# Side-chain edits at the interface between a nanobody and Pf3 G5P

The target is the DNA-binding protein G5P of Pseudomonas phage Pf3: MNIQITFTDSVRQGTSAKGNPYTFQEGFLHLEDKPFPLQCQFFVESVIPAGSYQVPYRINVNNGRPELAFDFKAMKRA

The starting binder is a nanobody (VHH) of 117 residues: EVQLVESGGGLVQPGGSLRLSCAASGGTSSSDMMGWFRQAPGKEREFVAAIIVINGLAAYADSVKGRFTISADNSKNTAYLQMNSLKPEDTAVYYCAKKSSSGRIDWGQGTLVTVSS

Folding the sequences together gives this model.
Amino acid sequence: MNIQITFTDSVRQGTSAKGNPYTFQEGFLHLEDKPFPLQCQFFVESVIPAGSYQVPYRINVNNGRPELAFDFKAMKRA
Amino acid sequence: EVQLVESGGGLVQPGGSLRLSCAASGGTSSSDMMGWFRQAPGKEREFVAAIIVINGLAAYADSVKGRFTISADNSKNTAYLQMNSLKPEDTAVYYCAKKSSSGRIDWGQGTLVTVSS
């Protein structure tokens, strides 16, 4: 399953309580049933160049809760 | 009550340019986003571009990226769509839309853009 994500140049980086670095990057999640894309923050391993991508994802269930898992390593420029 | 008025549509030759404007009036909530959508004859309305009014971050449909530019003037409650390198497949009725912070979406009545020789 693929979804379109548009990443911006807006990035927030820091360190978790356990000392691990993290990167949040602002973007837009495009859904077929919504006219406007949804503004989201995405955990990324490294800053993604701004632009639109087709991003593979899967739906996982953790402790009975559904979660989306994005595969940014397999994404393609849109 | 929010009202959106589009302007700037018209007939243009392939390769030409047009600039659409959308003025929003009324309403009590601030805009999160303003956007442009289009509908060609016999097709469903499709997303063209959107912008977050407070910071200017924008998203574009793949078919218009690099040719169209959305901008906003929050002080005037106005969004613009600069359309360059127009192609016949860009022919459509273009609709402005505004998304409020509550998620309510208000639509304009549309302006016709025709790209033809």

Residues are numbered sequentially along each chain, without an antibody numbering scheme. The site combines the target's strand residues F28 and Q39 with its loop residues T8, H30, P35, F36 and P37. The binder's CDR2 lies mainly against the strands, CDR3 meets P35 and F36, and M33 in CDR1 spans the two phenylalanines. Framework residues F37, F47 and W107 complete the binder's contact surface.

All structures and binding changes described here are computational predictions rather than experimental observations. Each variant is made from, and compared with, the best design so far, called the template. Edits always refer to binder positions.

## L57Y and K99T

In the starting template, L57 of CDR2 rests on the target's T8 and F28, and K99 of CDR3 lies against F36. Replacing them with tyrosine and threonine greatly reduces predicted binding. The variant cannot be placed reliably, so its contacts are unknown. A bulky ring at 57 or lost reach at 99 could be responsible.

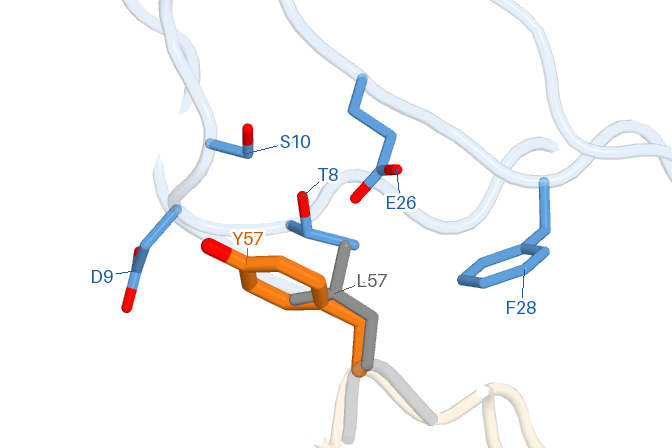
L57Y near the target's T8, S10 and F28, with the old side chain in gray, the new one in orange and target residues in blue. Throughout, dashed lines are the polar contacts of just the one model drawn; some don't hold up in repeat predictions, and the text doesn't count them.

## L57G and A59R

Both L57 and A59 touch the target's F28, with L57 also reaching T8. With glycine and arginine in their places, the modelled interaction gets much weaker and no dependable binding geometry emerges. Stripping one nonpolar side chain from F28 while setting a long, charged one beside it plausibly spoils the packing there.

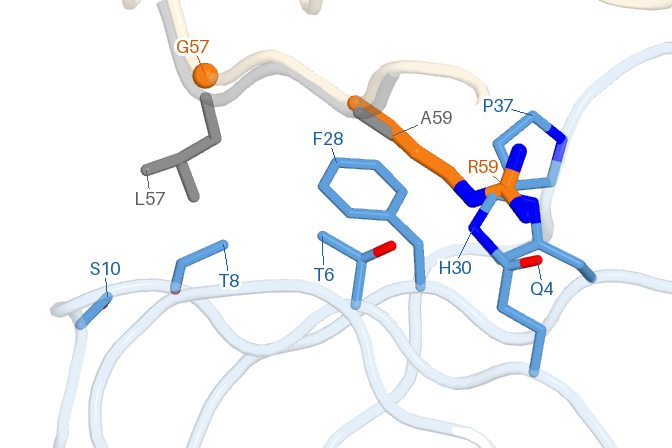
A59R and L57G near the target's T8, F28 and H30, with the variant overlaid on the template's pose.

## M33F, I52N and A58S

M33 bridges the target's F28 and F36, I52 contacts F28 and Q39, and A58 only grazes F28. Changing them to phenylalanine, asparagine and serine is predicted to be harmful. The binder's position becomes uncertain, and the loss cannot be assigned to any one of these edits.

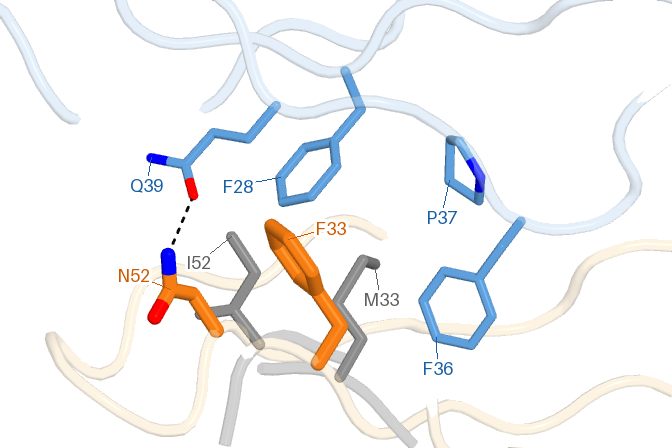
M33F and I52N beside the target's F28, F36 and Q39.

## G35F, I52M and N55R

G35 in CDR1 has only marginal contact with the target's F36, as N55 in CDR2 does with Q39, while I52 sits against F28 and Q39. The predicted effect of enlarging all three is strongly negative. No reliable complex is available to inspect, but crowding is a reasonable suspicion, especially where a ring replaces glycine.

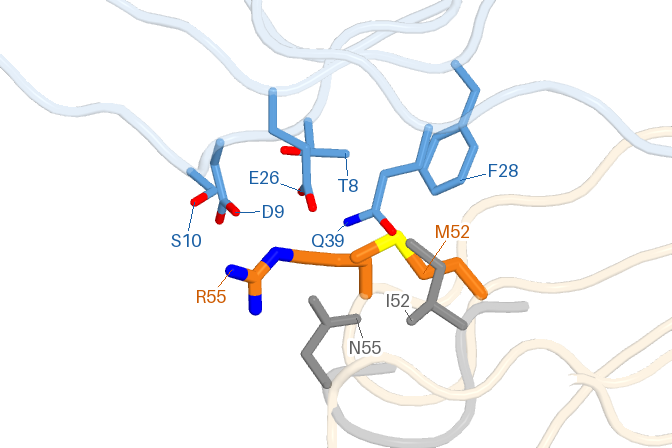
I52M and N55R near the target's E26, F28 and Q39.

## L57G

This edit alone removes the leucine side chain that lies on the target's T8 and F28. Predicted binding is reduced, and the binder has no well-defined placement. The leucine therefore appears to contribute, perhaps by covering nonpolar surface, although glycine may also loosen the CDR2 backbone.

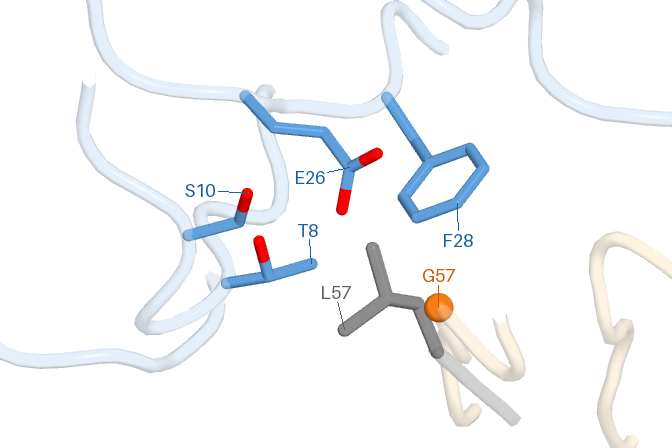
L57G opposite the target's T8, S10, E26 and F28.

## L57F and A58L

Phenylalanine replaces the leucine on the target's T8 and F28, and leucine replaces the alanine that skims F28. The modelled interaction gets far weaker, with no trustworthy arrangement of the chains. Both variants with an aromatic residue at 57 have now fared badly, which hints at limited room, but each carries a second edit.

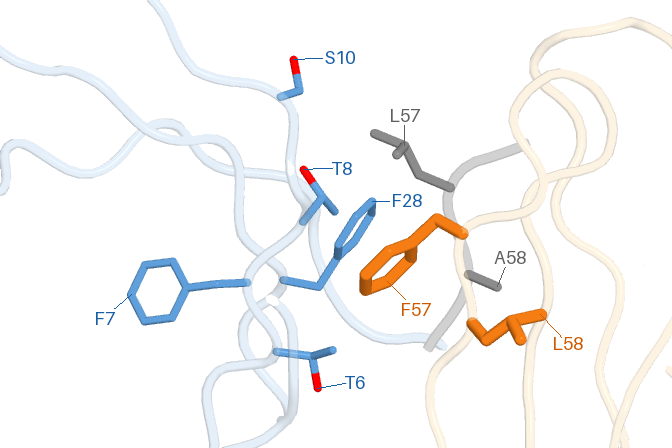
L57F and A58L beside the target's T6, T8 and F28.

## M33L

Here leucine takes the place of the methionine between the target's F28 and F36. The predicted effect is negative, and the new contacts cannot be established. Since both side chains are hydrophobic and similar in size, shape probably matters: unbranched, flexible methionine may fit between the rings more easily.

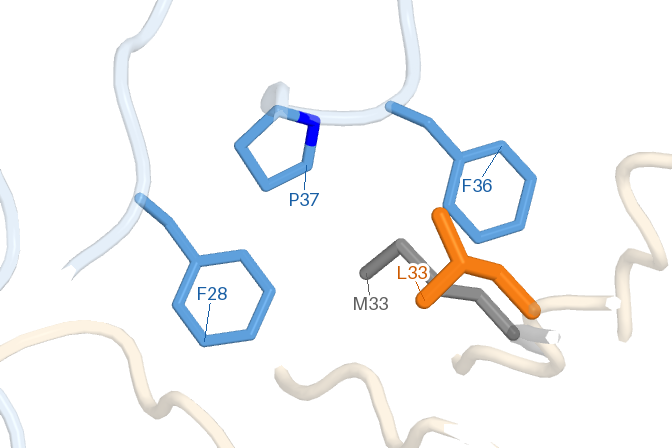
M33L next to the target's F28, F36 and P37.

## I52N and I105M

I52 touches the target's F28 and Q39, while I105 in CDR3 rests on P35 and F36. Asparagine and methionine at these positions reduce predicted binding. The variant settles into no clear orientation, leaving it open whether the cost comes from polarity at 52, a longer chain at 105, or both.

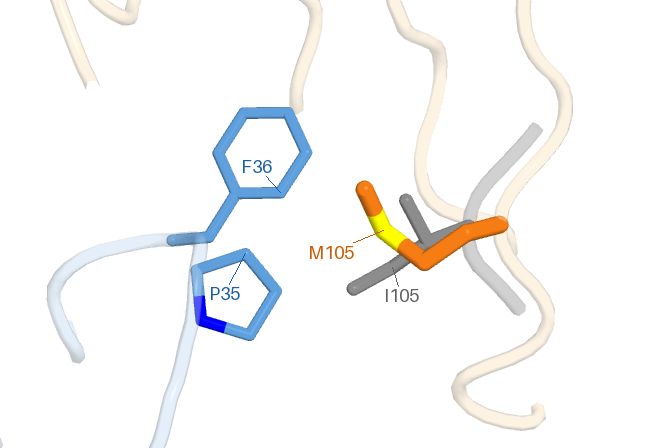
I105M beside the target's P35 and F36.

## G35P and L57I

Proline replaces the glycine at the fringe of the target's F36, and isoleucine replaces the leucine on T8 and F28. Together they are predicted to be very harmful, and the complex is poorly defined. Proline restricts the backbone and removes an amide hydrogen, making it the likelier culprit, though this pairing cannot prove it.

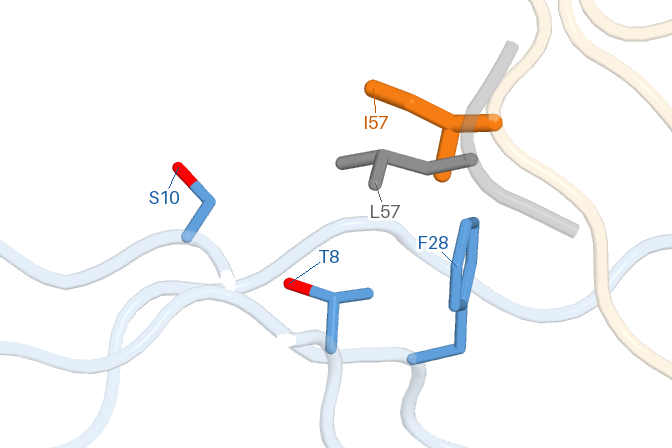
L57I near the target's T8, S10 and F28, with the variant superimposed on the template's pose.

## M33H

The methionine spanning the target's F28 and F36 now becomes histidine. Predicted binding is sharply reduced, and no credible docking results. A rigid, polar ring seems a poor match for this nonpolar gap, consistent with the idea that the position needs both flexibility and hydrophobicity.

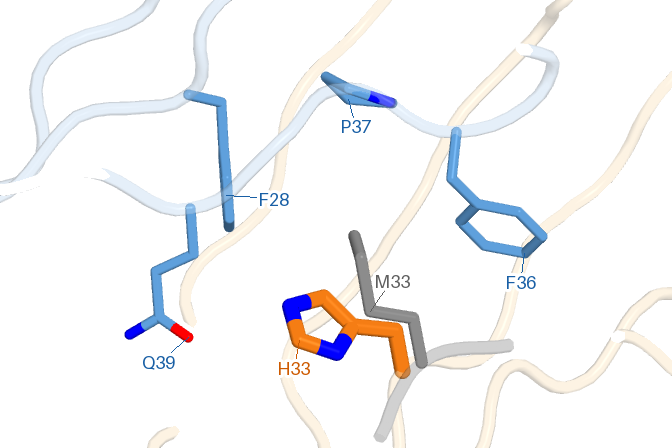
M33H among the target's F28, F36, P37 and Q39.

## I52N and N55D

These CDR2 edits replace the isoleucine against the target's F28 and Q39 and the asparagine that scarcely reaches Q39. Predicted binding is improved, and the variant becomes the template.

N52 gives up F28 but stays against Q39 and forms a hydrogen bond with it, and D55 also hydrogen-bonds to Q39. Elsewhere, the binder's A50 gains contact with the target's P37, and L57 with S10. A glutamine amide can both donate and accept hydrogen bonds, so polar partners probably suit it better than a hydrocarbon does. I52N also appeared in two unfavorable variants, which suggests that its value depends on the accompanying edits.

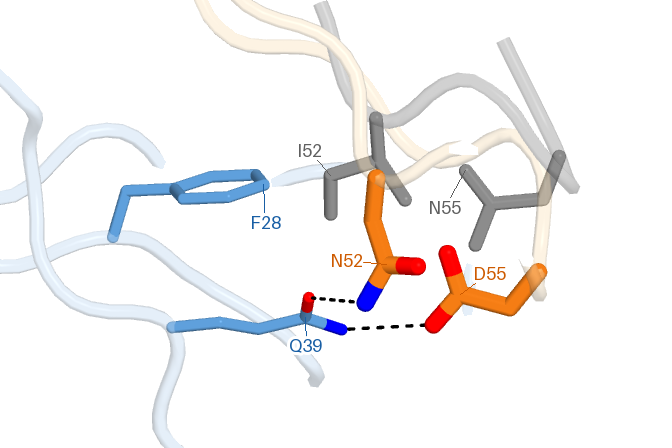
I52N and N55D near the target's F28 and Q39.

## A50V, L57I and I105V

In the new template, the binder's A50 touches the target's F36 and P37, L57 lies on S10, E26 and F28, and I105 meets P35 and F36. With valine, isoleucine and valine respectively, the modelled interaction gets stronger, and all three edits are carried forward.

V50 adds F28 to the contacts of the alanine, while I57 and V105 keep their predecessors' partners. The binder's M33 picks up F28, and its D62 hydrogen-bonds to the backbone of the target's S52, although F47 loses P37. Fuller packing around F28 may explain the gain, but no edit is isolated. Isoleucine is evidently acceptable at 57 here, adding to the suspicion that G35P caused the earlier loss.

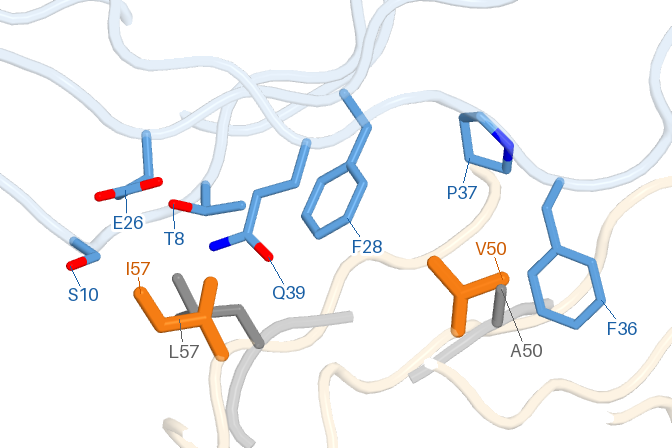
L57I and A50V facing the target's S10, E26, F28, F36 and P37.

## A97Y

A97 in CDR3 presents just a methyl group to the target's F36. Substituting tyrosine has a large negative predicted effect and leaves the binding mode unresolved. The small residue probably makes room for F36, and a second aromatic ring would compete for that space.

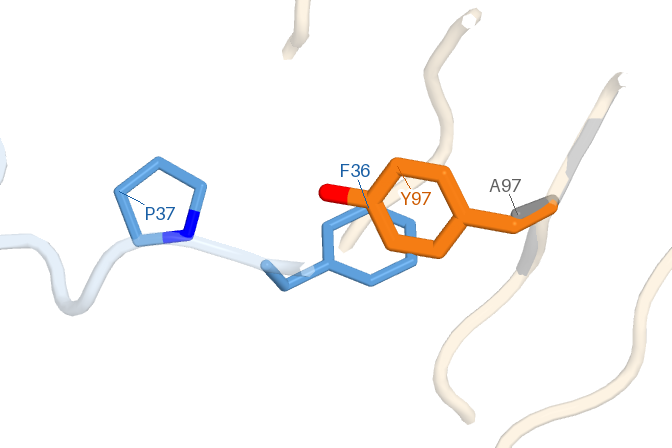
A97Y near the target's F36 and P37, with the variant placed on the template's pose.

## M33G and A97Y

This variant combines tyrosine at 97, where alanine meets the target's F36, with removal of the methionine side chain touching F28 and F36. Predicted binding is again much reduced, without a reliable structure. Any space freed at 33 does not appear to compensate for the tyrosine.

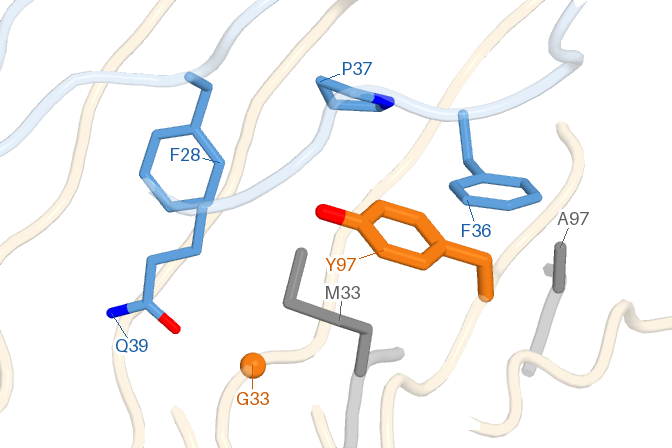
A97Y and M33G around the target's F28, F36 and P37.

## K99E

Glutamate replaces the CDR3 lysine lying against the target's F36, reversing its charge. The edit is predicted to be helpful and joins the template.

E99 still rests on F36, so the contacts alone do not explain the gain. Both side chains offer methylene groups to the ring. A negative charge may be better suited to the neighborhood of the target's K34, but no salt bridge to it is modelled.

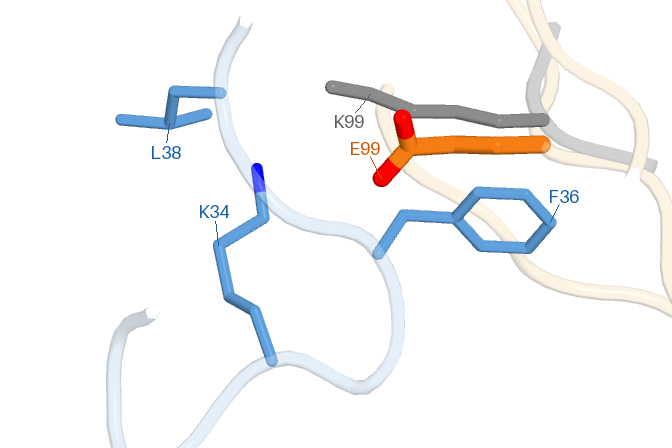
K99E near the target's K34, F36 and L38.

## N52I and D55N

N52 and D55, both hydrogen-bonded to the target's Q39, return to their starting identities while the other accepted edits remain. The modelled interaction gets much weaker, so the template is kept.

I52 touches F28 and Q39 without a hydrogen bond, and N55 has no persistent partner. The binder's V50 also loses the target's P37, and a salt bridge between the template's K65 and the target's D9 disappears. These wider losses suggest that the polar pair helps hold the whole binder in position.

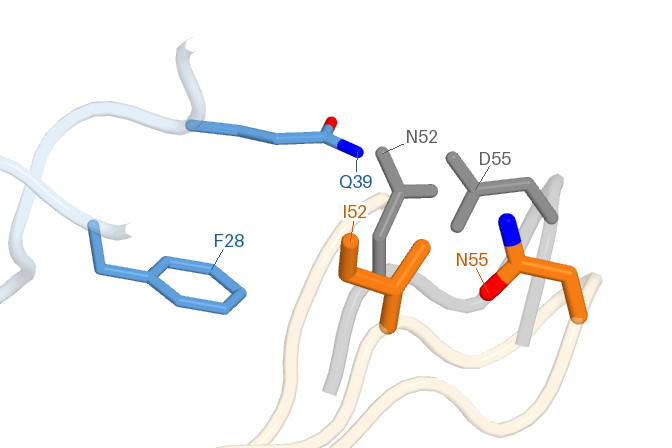
N52I and D55N beside the target's F28 and Q39.

## G35R, K98L and E99F

G35 and K98 only brush the target's F36, whereas E99 lies against it. Introducing arginine, leucine and phenylalanine is predicted to be very harmful, and the binder cannot be located with confidence. Crowding near F36 or loss of the favorable glutamate could contribute. Every variant replacing G35 has done poorly, though always with other edits present.

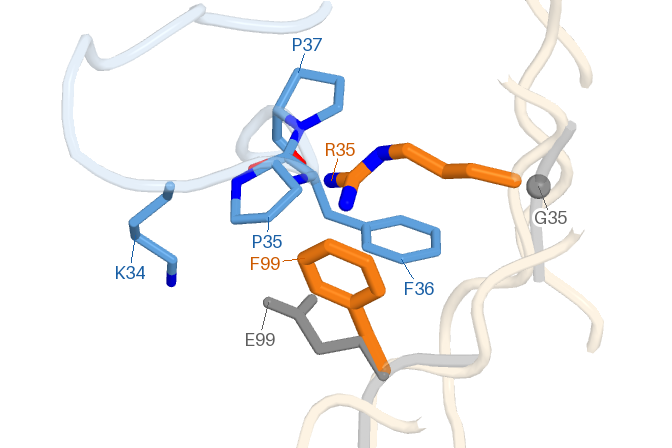
E99F and G35R near the target's K34, P35 and F36, with the variant aligned to the template's pose.

## The final design

The best design overall carries A50V, I52N, N55D, L57I, K99E and I105V: EVQLVESGGGLVQPGGSLRLSCAASGGTSSSDMMGWFRQAPGKEREFVAVINVIDGIAAYADSVKGRFTISADNSKNTAYLQMNSLKPEDTAVYYCAKESSSGRVDWGQGTLVTVSS

Its predicted binding is greatly improved over the start, although the modelled interface is only moderately certain.

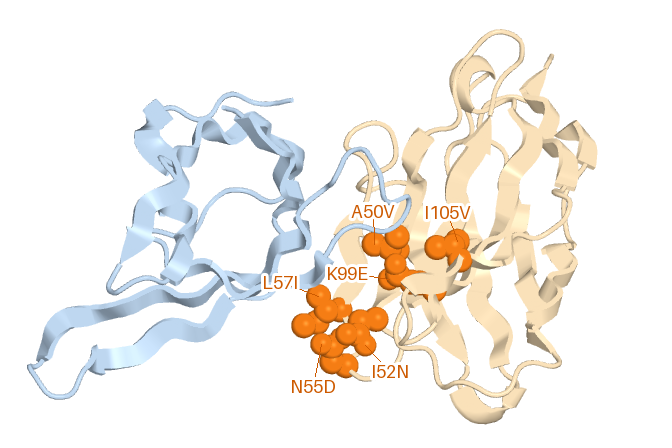
The final complex, with the target in pale blue, the binder in pale orange and side chains that differ from the start as orange spheres.

## What the predictions favor against G5P

The predictions favor a close-fitting, largely nonpolar surface around the target's F28 and F36. The binder's M33 and V50 touch both rings, with I57 and A59 on F28. A97 and E99 meet F36, while F37, V105 and W107 cover P35, the first two also reaching F36. Methionine is preferred to leucine or histidine at 33, alanine to tyrosine at 97, and glutamate to lysine at 99. Medium-sized aliphatic residues suit 57, and valine at 50 and 105 is supported as part of a combined change.

The target's Q39 calls for hydrogen-bonding partners, supplied by N52 and D55 as a pair. The binder's framework adds contact between F47 and the target's H30, and salt bridges from D62 to R77 and from K65 to D9, though these positions were never varied.

The models argue against removing the side chain at 57, undoing the polar pair, or putting an aromatic ring at 33 or 97. On weaker evidence from combined edits, they also discourage rings at 57, arginine at 59 and replacement of G35. Around the target's phenylalanines, a snug fit appears to count for more than added bulk.